The target is the sporulation initiation factor Spo0A C-terminal domain-containing protein from Faecalibacterium, possibly just one domain of it.

Target sequence: MTLEYKITEMLLPFRLTWKNRATSDLIWAVRLVAEDANRIDAVDKEVYAVIAKARCCTWRGIESNIRRAMEQAWKHNRGYMEVLAGHPLDACPTAAEFIYICARAIIRQQTAENLKSMT

Starting binder sequence: MSREERREKARKAKEVAKRLRRRVEESGLASSLSEKEKEVLFEILEELIEAYLFGLSLEGVRQAYFFYLGSGSPKSQKIFKLLEEELQ

The predicted pose of the binder on its target:
Amino acid sequence: MTLEYKITEMLLPFRLTWKNRATSDLIWAVRLVAEDANRIDAVDKEVYAVIAKARCCTWRGIESNIRRAMEQAWKHNRGYMEVLAGHPLDACPTAAEFIYICARAIIRQQTAENLKSMT
Amino acid sequence: MSREERREKARKAKEVAKRLRRRVEESGLASSLSEKEKEVLFEILEELIEAYLFGLSLEGVRQAYFFYLGSGSPKSQKIFKLLEEELQ
Repeated sequence: MTLEYKITEMLLPFRLTWKNRATSDLIWAVRLVAEDANRIDAVDKEVYAVIAKARCCTWRGIESNIRRAMEQAWKHNRGYMEVLAGHPLDACPTAAEFIYICARAIIRQQTAENLKSMT
Repeated sequence: MSREERREKARKAKEVAKRLRRRVEESGLASSLSEKEKEVLFEILEELIEAYLFGLSLEGVRQAYFFYLGSGSPKSQKIFKLLEEELQ
């Protein structure tokens, strides 16, 4: 099962628009940070610019797309976002914060994967 | 919440997590786990306790627990009951 598939599965409760660029940009961003957590320390350069270069668009456009997907997620299922964050969220997070929430959750789920098989 | 309150809740979370670990280990519920697997399990439990103290609802803790640890194992369900008792 690919990391992209696992990220997609994790995001299902948000009921995103799965065939639009914003959702695919989000999945890409989460994958980049899940593969190298240091990228979150310089998200404009290490995440948005990387995707923007591949798509021949601006990094601010990538950030805007991801924020749009995050806002959809917040509107549809704030409670699940708080589950992934591991704490209540007093306000809608930034795009970067949301990417980090998702990436950390997927990394932790992968670490715990062997525990799920204990019967 | 102030930084001081967060530190106090984090300290309390460590205290509760230590007590929960003893109960889980004494019950034999983690006896089949390697040392690395125990570290992952108890780190997750401590983070869930902290989340609860920071204001996540018990239902949110339940959802997070089963998201990470799965609900198909009797041992996993028994560990969750111990966690729930500690959160009271």

Every structure and effect described here is a computed prediction, not a measurement.

## Step 1: Y68P

Y68P replaces a tyrosine in the binder's third helix that rests against the target's Ala105, Arg108 and Gln109. The binder bearing it is predicted to engage the target less tightly than the parent, the best design so far, which here is the starting sequence. No reliable bound arrangement emerges. Proline removes the aromatic ring and lacks the backbone NH that a helix needs, and either could be responsible. The parent is kept.

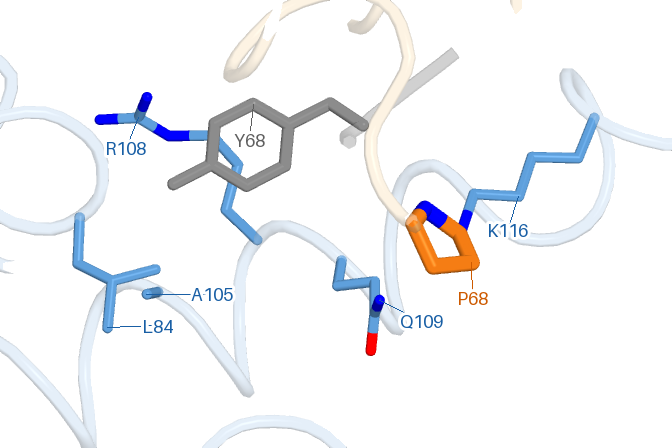
Y68P laid onto the parent's pose, with the old side chain gray, the new one orange and target residues, including Ala105, Arg108 and Gln109, blue. Each close-up shows one of several predicted models, with close polar atoms joined by dashes; some don't hold up in repeat predictions, and the text doesn't count them.

## Step 2: E37K

E37K reverses the charge of a residue in the binder's second helix that touches target Leu115. Its effect on predicted binding is essentially nil. Lys37 reaches target Asn114, Leu115 and Met118, and the binder shifts. Among other changes, its Gln63 gains a hydrogen bond to target Asn77, while its Glu47 loses a salt bridge to target Arg104. Gains and losses may cancel, and the replacement is not carried forward.

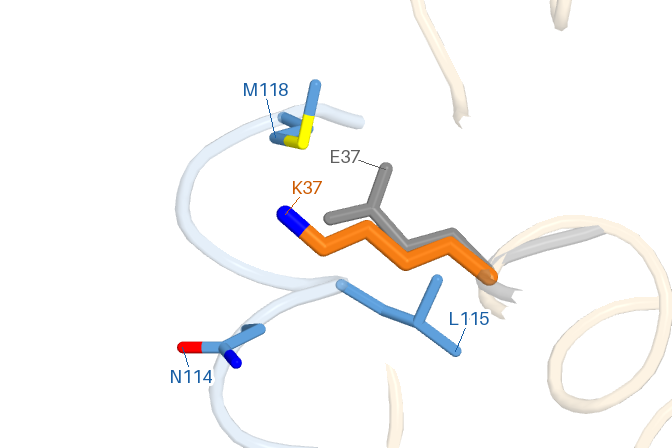
E37K beside target Asn114, Leu115 and Met118, with the old binder laid onto the new pose.

## Step 3: I44A and L69A

I44A shortens a second-helix residue lying against target Arg108, and L69A a third-helix residue lying against target Leu115. The variant performs far worse than the parent in the prediction and is dropped. Its placement on the target is uncertain. Losing both bulky nonpolar side chains probably removes packing at the interface or within the binder, though their shares cannot be separated.

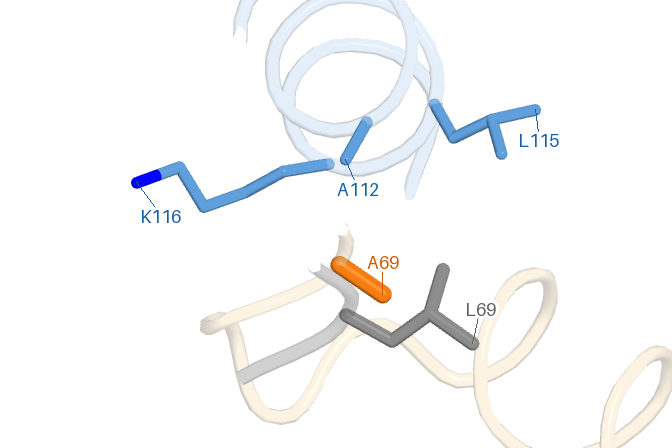
L69A near target Ala112, Leu115 and Lys116.

## Step 4: F67W

F67W enlarges a ring on the binder's third helix that contacts target Met10, Leu84 and Gln109. With tryptophan in place, the target is expected to be engaged less well than by the parent, so Phe67 stays. The variant finds no convincing fit. The phenyl ring sits where several target helices meet, and the larger indole may not suit that space.

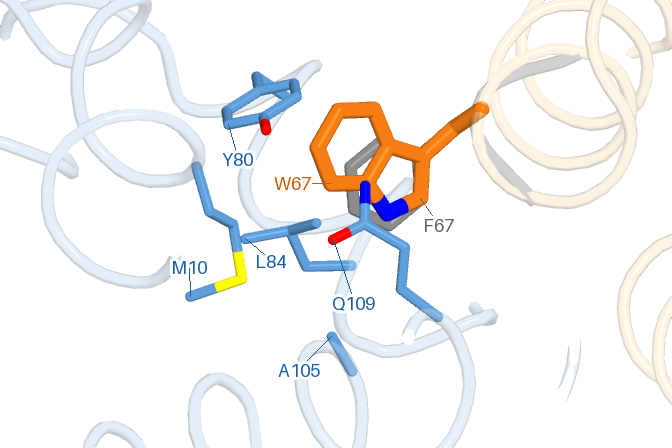
F67W laid onto the parent's pose, among target Met10, Tyr80, Leu84, Ala105 and Gln109.

## Step 5: Y68N

Y68N puts a small amide in place of the binder ring that covers target Ala105, Arg108 and Gln109. The predicted result is a regression from the parent, which is retained. There is no dependable model of the new contacts. Asparagine keeps the backbone NH that proline lacks, so the loss of the ring's broad surface is a plausible cause common to both variants.

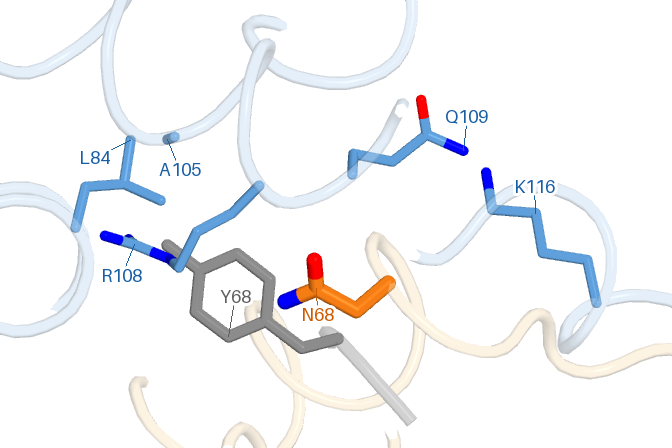
Y68N near target Ala105, Arg108 and Gln109.

## Step 6: A51R, F67L and Y68R

A51R lengthens a second-helix residue next to target Gly86. F67L and Y68R remove the binder's neighboring rings, the first touching target Met10, Leu84 and Gln109, the second Ala105, Arg108 and Gln109. Computed binding is weaker than the parent's, and the set is discarded. The complex is too uncertain to interpret. Lost aromatic packing, crowding at position 51 and repulsion from target Arg108 are all possible causes.

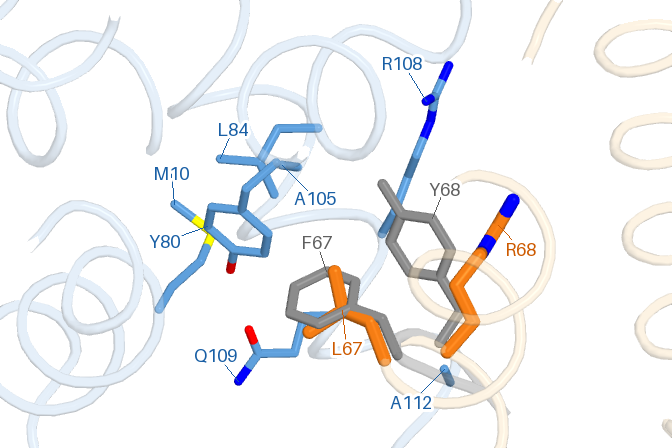
Y68R and F67L facing target Met10, Leu84, Ala105, Arg108 and Gln109.

## Step 7: V40A and S73D

V40A trims a second-helix side chain that meets target Thr111, Ala112 and Leu115, while S73D charges a binder loop residue beside target Thr119. The binder bearing both is predicted to hold the target less tightly than the parent, and neither is kept. No clear binding position is found. Alanine may leave a largely nonpolar patch uncovered, or aspartate may be unfavorable near the target's acidic C-terminus.

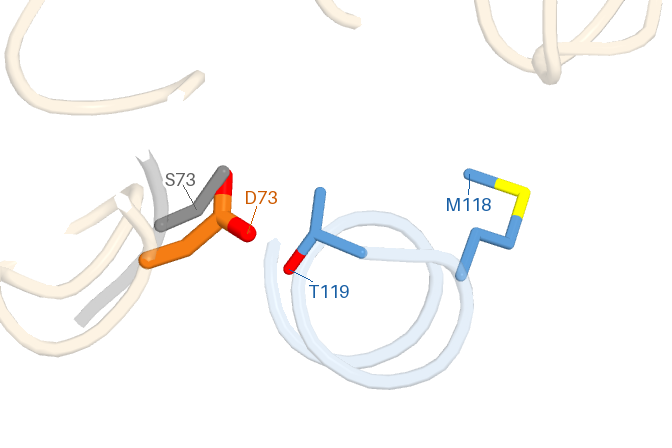
S73D beside target Met118 and Thr119.

## Step 8: F67Y and Y68D

F67Y adds a hydroxyl to the binder ring that touches target Met10, Leu84 and Gln109. Y68D swaps the adjacent ring, on target Ala105, Arg108 and Gln109, for a short acid. Together they sharply reduce predicted binding, and the parent stands. The variant cannot be placed reliably. Aspartate might seem a natural partner for target Arg108, but the result again fits a need for the ring at 68, although burying the new hydroxyl at 67 could also be costly.

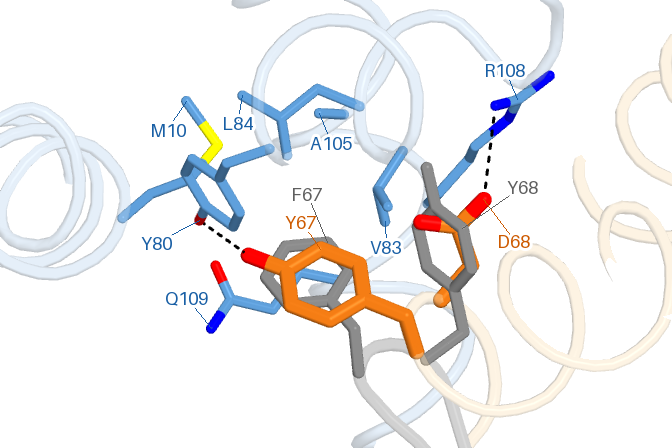
F67Y and Y68D near target Met10, Leu84, Ala105, Arg108 and Gln109.

## Step 9: L41Q

L41Q makes polar a second-helix residue that leans on target Leu115. In the prediction, the variant performs on par with the parent. Gln41 only grazes target Leu115 and Thr119, and binder Leu69 and Ser73 lose their packing. However, hydrogen bonds appear between the backbone of binder Phe66 and target Lys116, and between binder Ser71 and the backbone of target Thr119. These may offset the losses. Leu41 is retained.

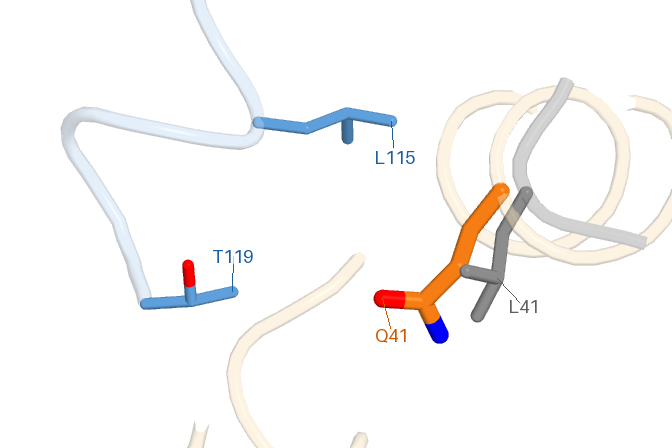
L41Q beside target Leu115 and Thr119.

## Step 10: F54M and G60Y

F54M replaces a second-helix ring that only brushes target Pro88, and G60Y adds a ring to the third helix where glycine lightly touches target Val83. With both in place, modelled engagement is worse than the parent's, and the pair is dropped. No trustworthy complex results. Tyrosine may need more room than glycine leaves, but this step alone cannot assign the cause.

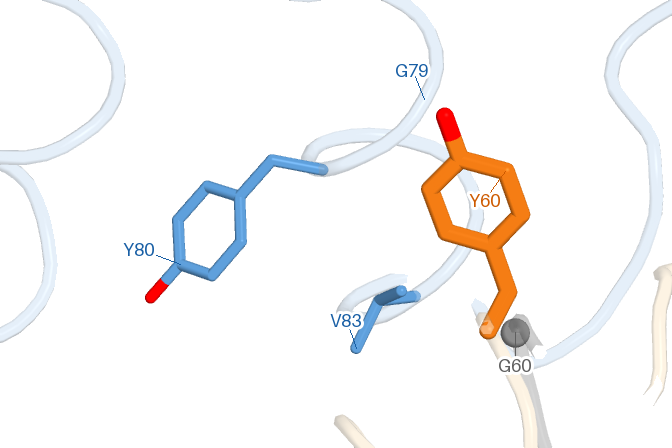
G60Y near target Gly79, Tyr80 and Val83.

## Step 11: L33M

L33M changes a binder loop residue that contacts target Leu115 and Met118. The prediction is an improvement on the parent, and this variant becomes the new parent. Met33 stays against target Met118 but no longer packs with Leu115. A flexible nonpolar chain may settle more easily at the end of the target's helix, but the contacts do not explain the gain.

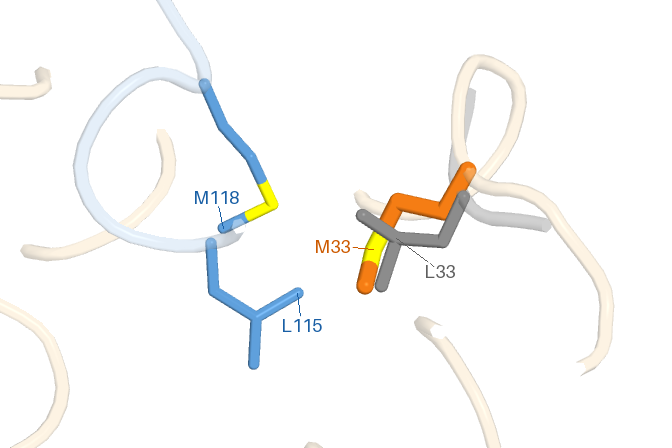
L33M beside target Leu115 and Met118.

## Step 12: F54M

F54M now comes alone, replacing the binder ring at the fringe of target Pro88. Expected binding is on par with the parent's, so Phe54 stays. Met54 lies against target His87, while binder Tyr68 loses contact with target Ala105. This edge position seems to accept either nonpolar side chain. That points to G60Y as the likelier problem in step 10, although the parent has since changed.

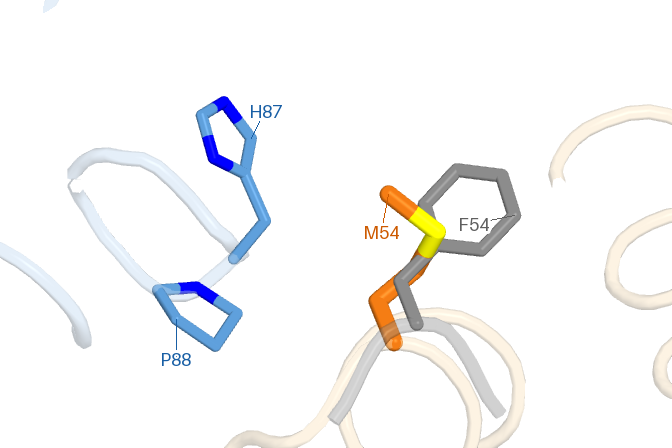
F54M beside target His87 and Pro88.

## Step 13: I44V and S73T

I44V shortens the binder residue resting on target Arg108. S73T adds a methyl to the loop serine, which in this parent hydrogen-bonds to the backbone of target Met118. The binder bearing them is predicted to engage less tightly than the parent and is set aside. Val44 still touches target Arg108, while Thr73 packs against target Thr119 and loses the hydrogen bond. Either that loss or thinner packing at 44 could account for the decline.

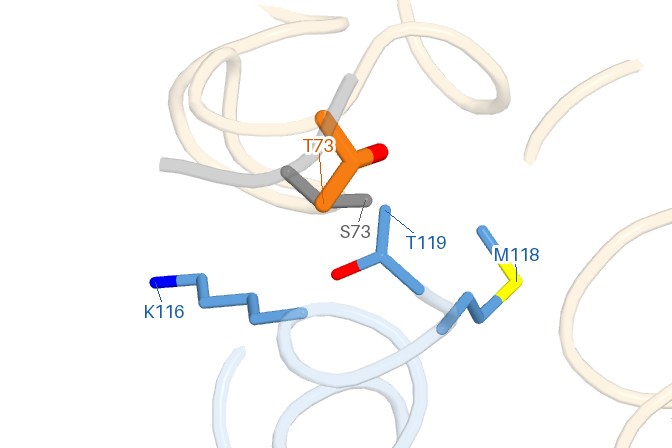
S73T near target Lys116, Met118 and Thr119.

## Step 14: V40E, L56P and K75E

V40E puts an acid in the binder's second helix, where valine touches target Ala112 and Leu115. L56P alters a loop residue lying on target Glu82, and K75E reverses a fourth-helix charge that has no lasting target contact. The combination greatly improves predicted binding and becomes the parent.

Glu40 meets target Thr111, Glu75 meets target Thr119, and Pro56 makes no persistent contact. Around the loop, binder Ala51 moves from target Gly86 to Val83, binder Phe54 settles on target Pro88, and binder Ser57 on target Gly79. Binder Phe67 loses target Leu84. Proline may stiffen the loop in a useful shape, and the acids may suit a target face bearing arginine and lysine, but no replacement can be credited individually.

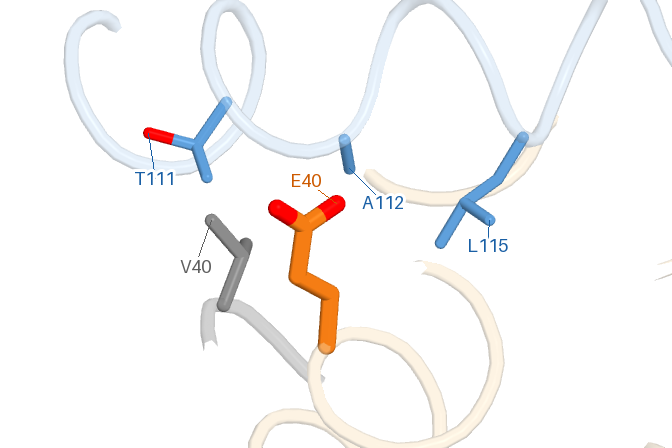
V40E facing target Thr111, Ala112 and Leu115.

## Step 15: E40M and E50K

E40M replaces the binder's new glutamate, which touches target Thr111, and E50K reverses a second-helix charge with no consistent target contact. The variant outperforms the parent in the prediction and takes its place. Met40 spans target Arg108, Thr111, Ala112 and Leu115, Lys50 just reaches target Gly86, and binder Lys36 gains contact with target Leu115. Methionine's long nonpolar chain covering this stretch of helix is the likelier explanation, though it is not tested apart from E50K.

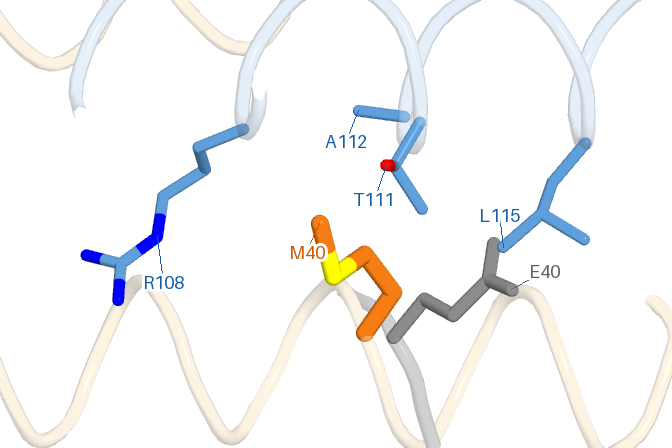
E40M along target Arg108, Thr111, Ala112 and Leu115.

## Step 16: S57V

S57V changes the binder loop residue that lies against target Gly79. With valine in place, the target is predicted to be engaged far worse than by the parent, so Ser57 stays. The variant has no well-defined position on the target. A branched side chain may not fit so close to the target's backbone, or the loop may depend on serine's hydroxyl for its shape.

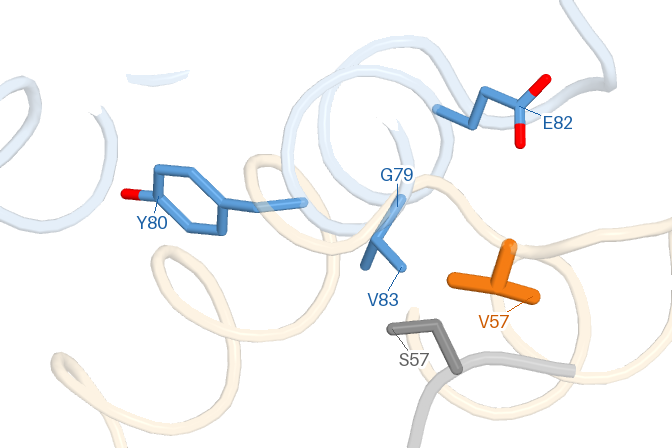
S57V laid onto the parent's pose, near target Gly79, Tyr80, Glu82 and Val83.

## What the target wants from a binder

The best design is the one from step 15, carrying L33M, V40M, E50K, L56P and K75E relative to the start. Its interface is modelled with confidence, and its predicted binding is far better than the starting design's.

Final binder sequence: MSREERREKARKAKEVAKRLRRRVEESGLASSMSEKEKEMLFEILEELIKAYLFGPSLEGVRQAYFFYLGSGSPESQKIFKLLEEELQ

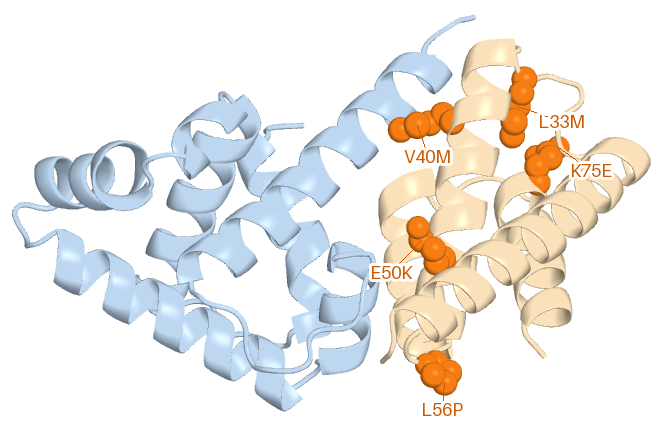
The whole final complex, with the target pale blue, the binder pale orange and the side chains that differ from the start as orange spheres.

The predictions favor nonpolar and aromatic cover along the target helix running from Arg104 to Lys116. Binder Tyr68 lies across target Ala105, Arg108 and Gln109, and binder Phe67 reaches target Glu9, Met10, Ala105 and Gln109. Every variant altering either ring fares worse. Binder position 40 appears to suit a long nonpolar chain such as methionine, with Ile44 beside it on target Arg108. Binder Glu47 forms salt bridges with target Arg104 and Arg108, and Leu69 makes a backbone hydrogen bond to target Lys116, though neither interaction is tested alone.

At the target's Gly79 to Pro88 stretch, the predictions favor a close fit, with small Ser57 on target Gly79 and binder Ala51 and Val61 on target Val83. Nearby, binder Gln63 hydrogen-bonds to target Asn77. Methionine is preferred to leucine at binder position 33, for unclear reasons, while positions 37, 41 and 54 tolerate the replacements tried.

The predictions argue against proline or asparagine at binder position 68, tryptophan at 67 and valine at 57. On the less certain evidence of combined replacements, they also discourage charge at 68, shrinking 40, 44 or 69, adding bulk at 51 or 60, and replacing Ser73.